The binder covers a patch of an SH3b domain-containing protein from Actinoplanes where several strands, bearing both charged and aromatic side chains, are bordered by loops rich in small and polar residues. The binder is a nanobody (VHH). Every structure and binding effect described here is inferred by computation, and none has been measured.

Target sequence: MAAAVFVVPDAALAAGNNSISGTTNTNGTARQGALRHKTDTSAIKVNLQNNISDGLCLEFRNASTGATIGKEVCWYRGETGAHIIANSAGKQDFYIVFWPEDYTTGNRDRDFSGIAYY

Starting nanobody: QVQLQESGGGLVQAGGSLRLSCAASGSTYRIDNMGWYRQAPGKLRELVAAINFRGKAAYADSVKGRFTISRDNAKNTVYLQMNSLKAEDTAVYYCNATQLRGGDEDDYWGQGTQVTVSS

The predicted pose of the binder on its target:
């Protein structure tokens, strides 16, 4: 009998909540997060727990084509909480692309965090 | 690899206008961020204007109201309309582009175009 091989799953292999975080660019341009994997057809939602000083916008983007998945969402300055990206989206690899909602030259708190459901 | 080619620089009288262009080539992927930086002799390179793929623009305070950045995504080209030019705007202007693909942020720079504003 062949020995069982224990495989540790990659961090983004399953649908469900996943921590997200990032730092926006000081010049307000877009940045890209890590590669993630959507493995079912469930909804996509983001619950922003900590916002940046300028507000935050983001989109989910298919990793192969660059096409936007669902819709762009934004939290204005001081907002947190949930936004729905898509009520359903197919299995695909993707990136989260993010940028400040209201660019300023202050460059104060630029770190955000939250939970993505996909 | 993305290659950037600037054009439109030159000599202009104070109060005049110039329009810079920068065409990106060599890529089959979206160019997410494009922008213009400038460097005068003895100074650090500084941001002038940047624009993302969705058209959201940011400007240095020193150029707000005088300069306008825009882009044509079909041509992968960014433009900088510079009005009401001042001697302080004299610098080499560099095109910058960022491509968000494959888990990396690839950053590309042009060779620069001289803008000289005479009084």
């Amino acid at each position: 009998m062949a020995a069982a091989v224990f495989v540790v799953p990659d961090a983004a292999l399953a649908a469900g909540n996943n921590s997200i975080s990032g730092t926006t660019n000081t010049n307000g341009t877009a940045r890209q997060g890590a590669l993630r994997h959507k493995t079912d057809t469930s909804a996509i939602k983001v619950n922003l727990q900590n916002n940046i000083s300028d507000g935050l916008c983001l989109e989910f983007r298919n990793a192969s084509t660059g096409a936007t998945i669902g819709k762009e969402v934004c939290w204005y300055r001081g907002e947190t909480g949930a936004h729905i990206i898509a009520n359903s989206a197919g299995k695909q690899d993707f990136y989260i692309v993010f940028w400040p909602e209201d660019y300023t030259t202050g460059n104060r708190d630029r770190d955000f965090s939250g939970i993505a459901y996909y | 690899q993305v290659q950037l080619q600037e054009s439109g620089g030159g000599l202009v009288q104070a109060g005049g206008s110039l329009r810079l262009s920068c065409a990106a080539s060599g890529s089959t992927y979206r160019i997410d961020n494009m922008g213009w930086y400038r460097q005068a002799p003895g100074k650090l390179r500084e941001l002038v204007a940047a624009i993302n793929f969705r058209g959201k623009a940011a400007y240095a305070d020193s150029v707000k109201g005088r300069f306008t950045i825009s882009r044509d995504n079909a041509k992968n080209t960014v433009y900088l309309q510079m009005n009401s030019l001042k001697a302080e705007d004299t610098a080499v202007y560099y095109c910058n582009a960022t491509q968000l693909r494959g888990g990396d942020e690839d950053d590309y720079w042009g060779q620069g175009t001289q803008v000289t504003v005479s009084s």

Residues are numbered sequentially along each chain, with no antibody scheme. At the start, the binder's CDR1 forms salt bridges from Arg30 to target Glu59 and from Asp32 to target Arg61, although Arg30 also lies near the like charge of Arg61. CDR2 reaches from target Glu59 and Glu72 to the loop carrying Tyr103, while CDR3 lies against target Ala30 through Gln32. Framework Leu47 rests on target Asn27. All substitutions are in the binder, and each mutant is built on and compared with the best design so far.

The first mutant is N33K+R101Q+G102M. Asn33 in CDR1 sits against target Thr29 and Ala30 and hydrogen-bonds to the Ala30 backbone, while Arg101 and Gly102 in CDR3 only graze target Gln32 and Tyr95, respectively. The combination is predicted to weaken binding greatly. No reliable bound structure emerges. Lysine may be too long to reproduce asparagine's close hydrogen bond, but any of the three substitutions could be responsible.

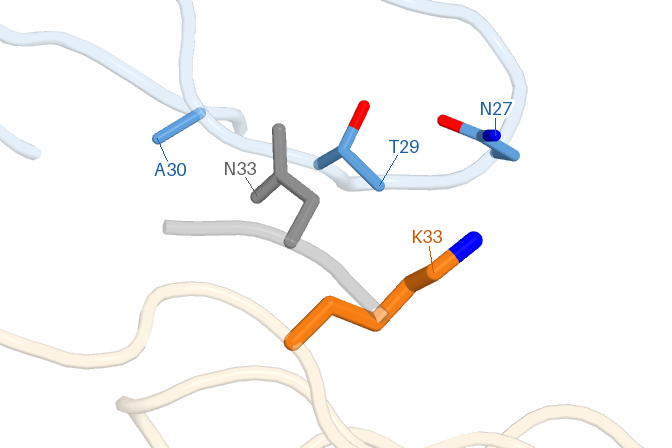
N33K beside target Asn27, Thr29 and Ala30, with the old side chain in gray, the new one in orange and target residues in blue. The close-ups each come from a single predicted structure, whose polar contacts are dashed; some don't hold up in repeat predictions, and the text doesn't count them.

R54Y+A58W changes CDR2, where Arg54 forms salt bridges with target Glu59 and Glu72 and Ala58 touches target Tyr103. With this pair present, the binder's hold is expected to tighten. Tyr54 hydrogen-bonds to Glu59 and lies against both it and target Trp99, and Trp58 spreads across target Asn27, Gly28, Pro100 and Tyr103. Elsewhere, binder Tyr29 meets target Thr65, and the backbone of binder Gly103 loses a hydrogen bond to target Tyr95. The rings plausibly bury enough surface to outweigh the lost salt bridges. Both substitutions are carried forward.

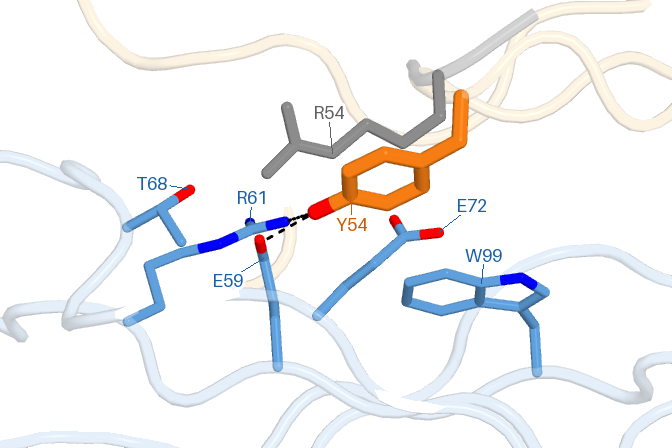
R54Y among target Glu59, Arg61, Glu72 and Trp99.

Next comes N52K+L100W+R101H. Asn52 in CDR2 brushes target Gly28, Ala30 and Trp99. In CDR3, Leu100 nestles against target Ala30, Arg31 and Gln32, and the Arg101 backbone hydrogen-bonds to that glutamine. In terms of predicted binding, this mutant is severely impaired. It cannot be placed on the target with confidence. Tryptophan may overfill the space that leucine occupies, though its effect is not isolated here.

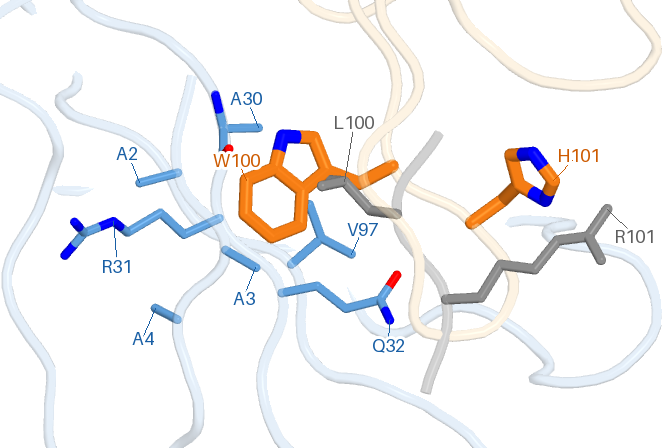
L100W and R101H near target Ala30, Arg31, Gln32 and Val97.

A50Q+Y54K+W58V falls entirely within CDR2. Ala50 lightly contacts target Asn27 and Thr29, Tyr54 engages target Glu59 and Trp99, and Trp58 spans the target loops carrying Asn27 and Tyr103. Once these substitutions are in the sequence, computed affinity is lower. The binding geometry becomes uncertain. Removing both rings probably sacrifices buried surface, and glutamine may crowd a spot that held only a methyl group.

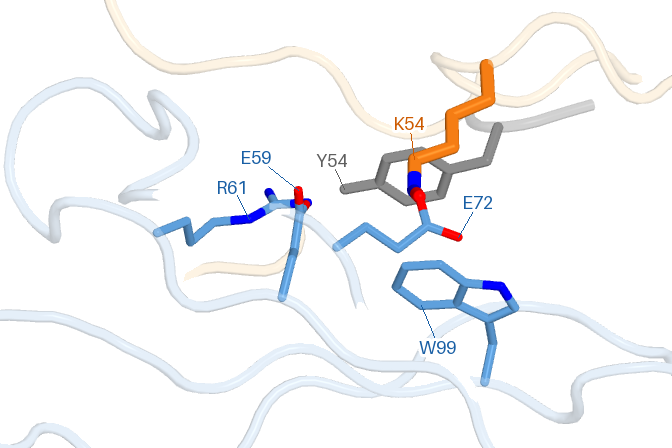
Y54K with target Glu59, Arg61, Glu72 and Trp99.

D32E+G102F lengthens the CDR1 aspartate that pairs with target Arg61 and replaces Gly102, whose backbone now hydrogen-bonds to target Gln32 and Tyr95. Modelled engagement of the target is sharply reduced relative to the best design so far. There is no trustworthy complex to inspect. An extra methylene could misalign the salt bridge, or phenylalanine could deny CDR3 a shape that glycine allows.

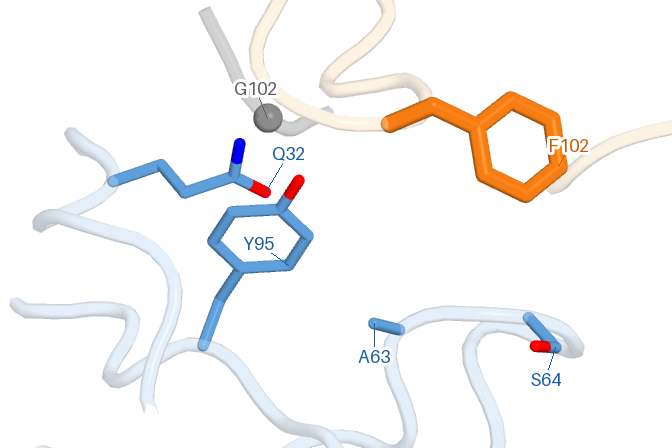
G102F near target Gln32, Ala63, Ser64 and Tyr95.

Y29F removes just the hydroxyl from a CDR1 tyrosine lying against target Thr65 and Gly66. For this binder, the substitution is predicted to help binding a great deal, and it is kept. Phe29 touches the same residues. Binder Asn33 gains packing against target Ala30, and the backbone hydrogen bond to target Tyr95 passes from binder Gly102 to Leu100. Burying a hydroxyl without a partner costs energy, so removing it may let the loops settle better, but the ring's own contacts do not explain so large a gain.

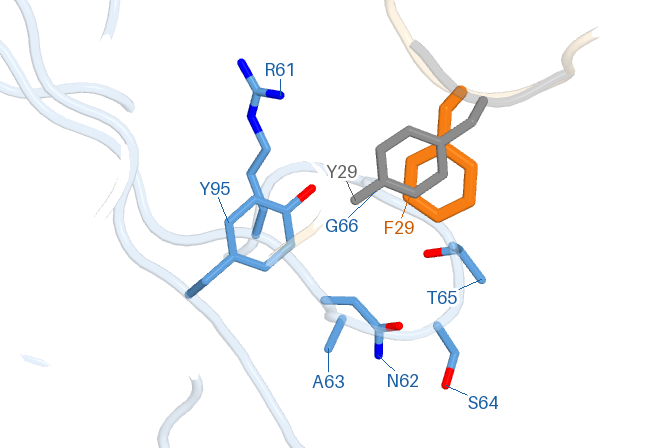
Y29F beside target Ser64, Thr65, Gly66 and Tyr95.

In A57V+L100S+R101M, the outgoing Ala57 of CDR2 and Arg101 of CDR3 make backbone hydrogen bonds to target Tyr103 and Gln32, respectively. Leu100, besides its bond to Tyr95, fits against target Ala30, Arg31, Gln32 and Val97. Together the substitutions weaken predicted binding drastically. No convincing arrangement of the two proteins is found. Serine is a reasonable suspect, being too small and polar to replace leucine's packing, but it is not tested alone.

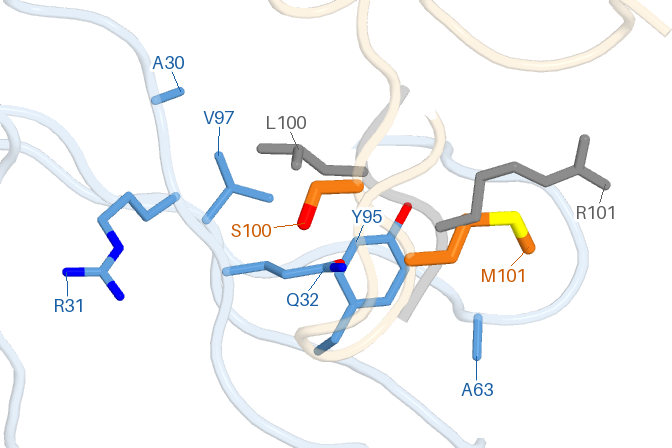
L100S and R101M, laid onto the earlier design's pose, near target Ala30, Gln32, Tyr95 and Val97.

R101I alone replaces the CDR3 arginine whose backbone bonds to target Gln32. With isoleucine there, the modelled hold loosens greatly. Ile101 only skims Gln32. The backbone bonds from binder Leu100 to target Tyr95 and from binder Gly102 to Gln32 disappear, as does the contact of binder Phe29 with target Gly66, although binder Gly103 gains a backbone bond to Tyr95. A side chain that branches next to the backbone may shift this loop out of register.

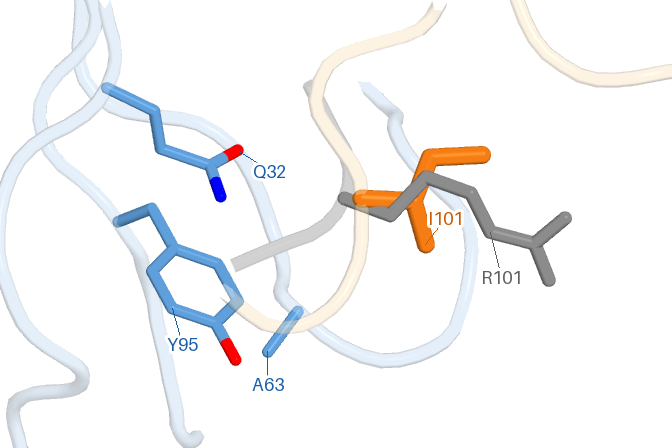
R101I with target Gln32, Ala63 and Tyr95.

K56L replaces a CDR2 lysine that hydrogen-bonds to the backbone of target Glu101 and leans on target Tyr103. Predicted binding is improved, making this the best design so far. Leu56 gives up the hydrogen bond and settles against target Gly28, Pro100 and Tyr103. Proline and tyrosine rings offer a largely nonpolar surface, which probably suits leucine better than a flexible, charged side chain.

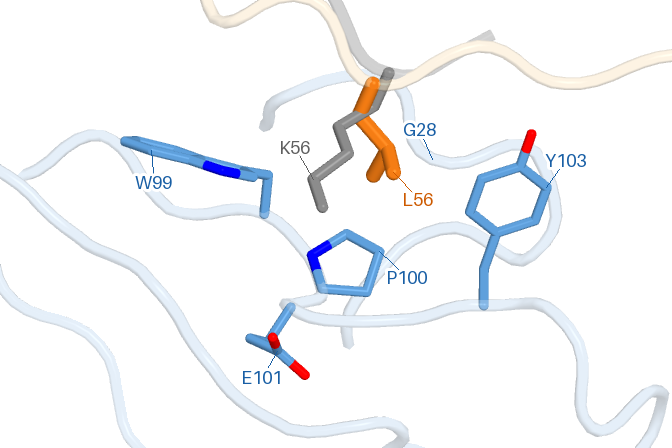
K56L among target Gly28, Pro100, Glu101 and Tyr103.

R101I is now made in the design carrying Leu56, where the Arg101 backbone still bonds to target Gln32. Once it is in the sequence, expected affinity is much lower. Ile101 again makes only glancing contact with Gln32, and again binder Phe29 leaves target Gly66 and binder Leu100 loses its bond to target Tyr95. The repeated losses suggest a disturbance that the change in CDR2 does nothing to relieve.

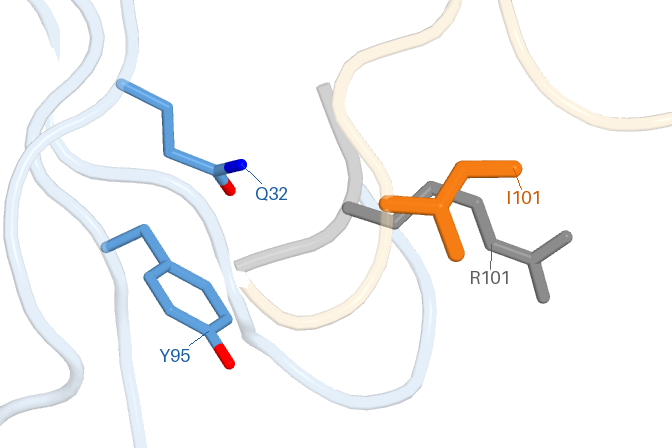
R101I beside target Gln32 and Tyr95.

R101I+D106Y+D107E combines the same substitution at the Gln32 contact with changes to two CDR3 aspartates that have no lasting contact with the target. Computed engagement improves on the best design so far, and all three are carried forward. Ile101 brushes target Gln32 and Tyr95, while Tyr106 and Glu107 still find no steady partner. In CDR1, Phe29 gains target Ser64 and Arg30 bonds to the backbone of target Gly66. Backbone bonds from binder Ala57 to target Tyr103 and from binder Gly102 to Gln32 are lost, but the one from Leu100 to Tyr95 survives. The changes at 106 and 107 may reshape the loop so that it accommodates isoleucine, though the contacts do not show how, or which one matters.

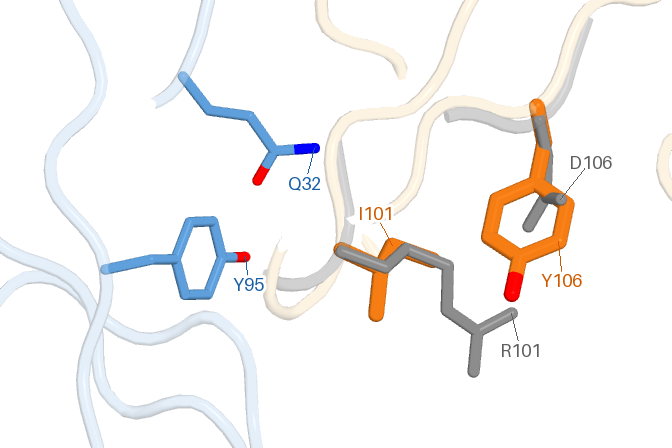
R101I and D106Y with target Gln32 and Tyr95.

N33S+I101V shortens two side chains. Asn33 lies against target Thr29 and Ala30 and bonds to the Ala30 backbone, and Ile101 just reaches target Gln32 and Tyr95. For this binder, the pair is predicted to hinder binding severely. Ser33 retains only Thr29, and Val101 has no consistent contact. Binder residues 57 and 58 gain backbone bonds to target Tyr103, but CDR1's recent gains at Ser64 and Gly66 vanish, along with the bond from Leu100 to Tyr95. Serine may be too short to reach Ala30, although valine could share the blame.

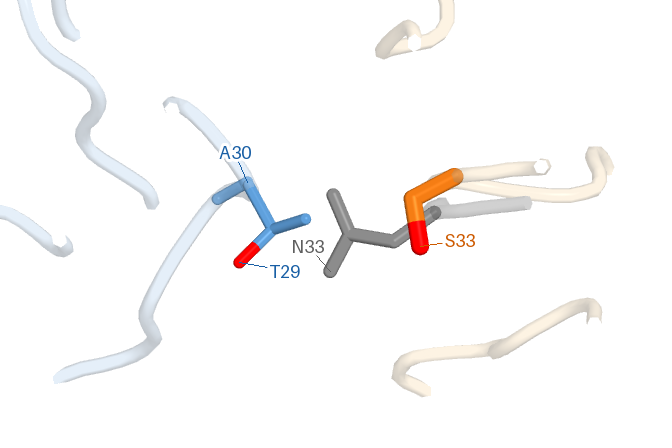
N33S beside target Thr29 and Ala30.

Y54R restores the original arginine in place of a tyrosine that now hydrogen-bonds to target Glu59 and Arg61 and rests against Glu59 and Trp99. The substitution leaves predicted binding about unchanged, so Tyr54 stays. Arg54 forms a salt bridge with target Glu72 and lies along it and Trp99. Binder Phe53 picks up target Ala30 and Trp99, while binder Phe29 loses target Ser64. Either side chain can apparently cover the tryptophan while reaching a glutamate. This hints that A58W mattered more in the earlier pair, though the surrounding sequence has since changed.

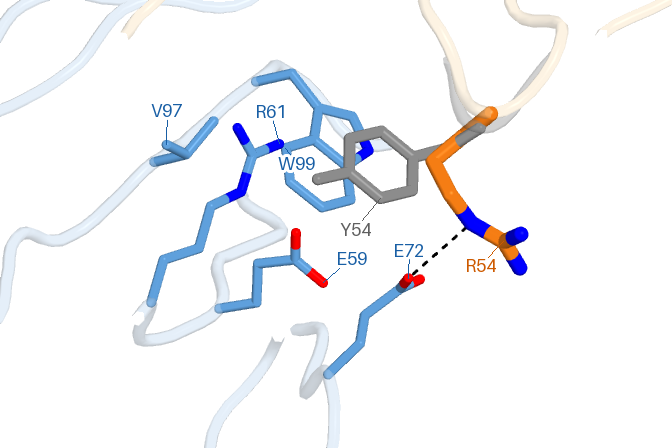
Y54R among target Glu59, Arg61, Glu72 and Trp99.

R30H+W58V+L100T alters every CDR. Arg30 pairs with target Glu59, lies against Arg61 and hydrogen-bonds to Thr68 and the Gly66 backbone. Trp58 covers target Asn27 and Tyr103, and Leu100 sits between target Val97 and the Ala30 to Gln32 stretch. With these substitutions present, the hold is expected to loosen dramatically. The mutant has no well-defined placement, plausibly because three well-connected side chains shrink at once.

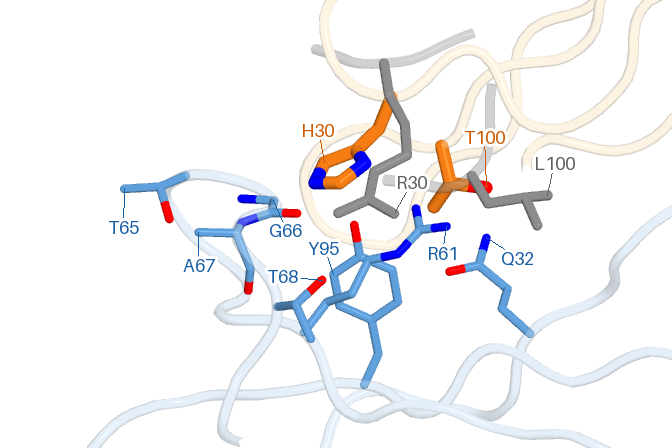
L100T and R30H, laid onto the earlier design's pose, near target Gln32, Arg61, Gly66, Thr68 and Tyr95.

L100R changes only the leucine that contacts target Ala30, Arg31, Gln32 and Val97 and bonds through its backbone to Tyr95. As far as computed binding goes, the mutant is badly impaired. This single substitution is enough to leave no dependable complex. The site probably needs a compact nonpolar group, whereas arginine brings extra length and a positive charge near target Arg31 and Arg61.

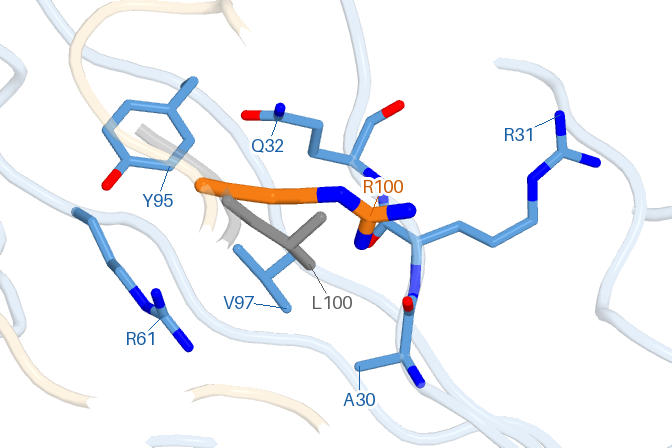
L100R, laid onto the earlier design's pose, among target Ala30, Arg31, Gln32, Arg61 and Val97.

N52G+L56D returns to CDR2, where Asn52 now hydrogen-bonds to the backbone of target Gly28 and Leu56 lies on target Gly28, Pro100 and Tyr103. With both in the sequence, predicted affinity is far lower. The bound arrangement is unresolved. Glycine has no side chain to make the hydrogen bond, and aspartate would put a charge on a nonpolar patch near target Glu101 and Asp102, so both could contribute.

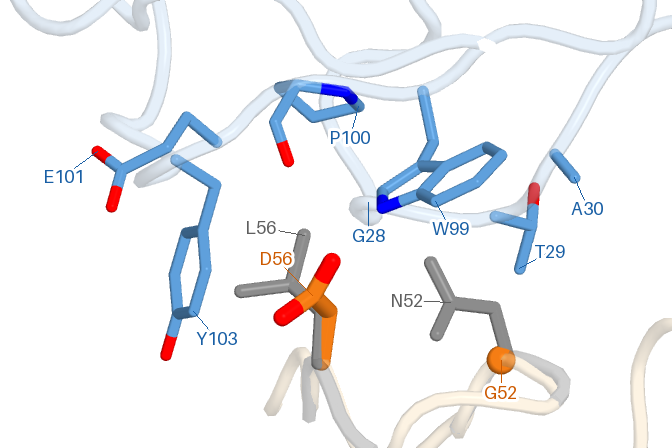
L56D and N52G near target Gly28, Pro100, Glu101 and Tyr103.

G102D adds an acidic side chain where the CDR3 glycine grazes target Gln32, Leu35 and Tyr95. Modelled engagement is reduced relative to the best design so far. Asp102 makes the same faint contacts, plus another with target Ala63, and finds no salt bridge. It probably pays for partly shedding water, or for restricting the loop, with little in return.

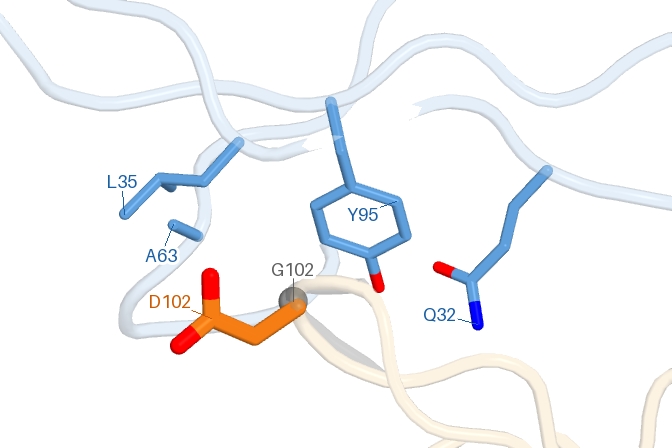
G102D with target Gln32, Leu35, Ala63 and Tyr95.

F29Y+L56W+G102F enlarges three residues. Phe29 lies along target Ser64, Thr65 and Gly66, Leu56 sits by target Gly28, Pro100 and Tyr103, and Gly102 skims target Gln32, Leu35 and Tyr95. For this binder, the combination is predicted to hinder binding greatly. No credible complex results. It reverses the favorable Y29F, and the added bulk at 56 and 102 may also crowd the interface.

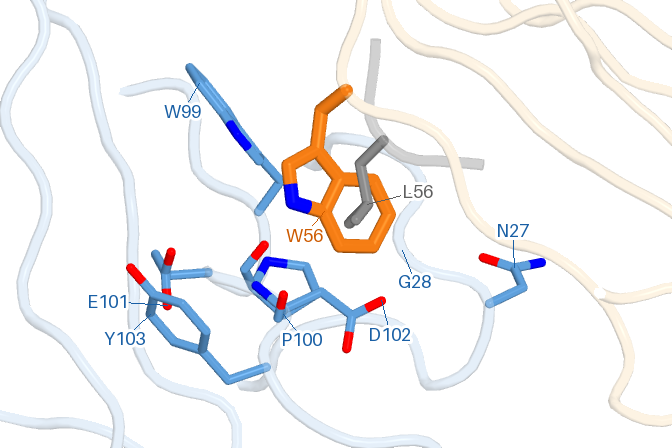
L56W among target Asn27, Gly28, Pro100 and Tyr103.

The best design overall carries Y29F+R54Y+K56L+A58W+R101I+D106Y+D107E. It is predicted to bind far better than the starting nanobody, and its interface is modelled with confidence.

Final sequence: QVQLQESGGGLVQAGGSLRLSCAASGSTFRIDNMGWYRQAPGKLRELVAAINFYGLAWYADSVKGRFTISRDNAKNTVYLQMNSLKAEDTAVYYCNATQLIGGDEYEYWGQGTQVTVSS

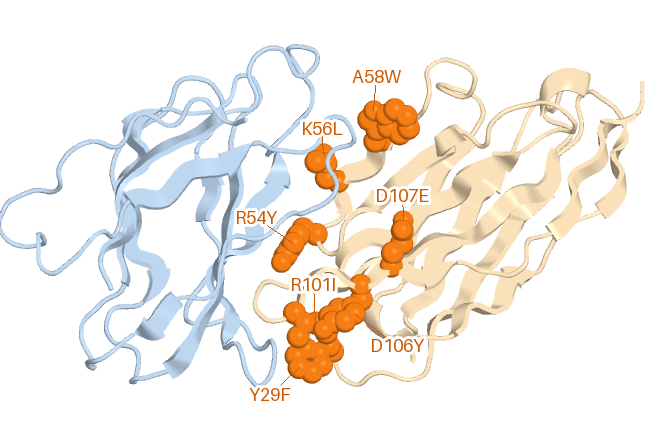
The whole final complex, with the target in pale blue, the binder in pale orange and the side chains that differ from the start as orange spheres.

Against this target, the predictions favor nonpolar side chains on its loops, arranged around a polar center. On the binder, that means phenylalanine rather than tyrosine at 29 against target Ser64 to Gly66, leucine at 56 and tryptophan at 58 around target Tyr103, and leucine at 100 between target Ala30 and Val97. In the center, the favored designs keep Arg30 and Asp32 paired with target Glu59 and Arg61, and Asn33 and Asn52 bonded to the backbone of target Ala30 and Gly28, although none of those four is varied alone. Binder position 54 accepts tyrosine or arginine beside target Trp99.

The predictions also favor a CDR3 shape that preserves the backbone bond from Leu100 to target Tyr95, and residues outside the interface seem to influence that shape: isoleucine at 101 is favored only in the company of D106Y+D107E. They argue most directly against arginine at 100, aspartate at 102 and R101I alone. With less certainty, they also argue against bulk in place of Gly102, an acid at 56, and shrinking the side chains at 33, 58 or 100.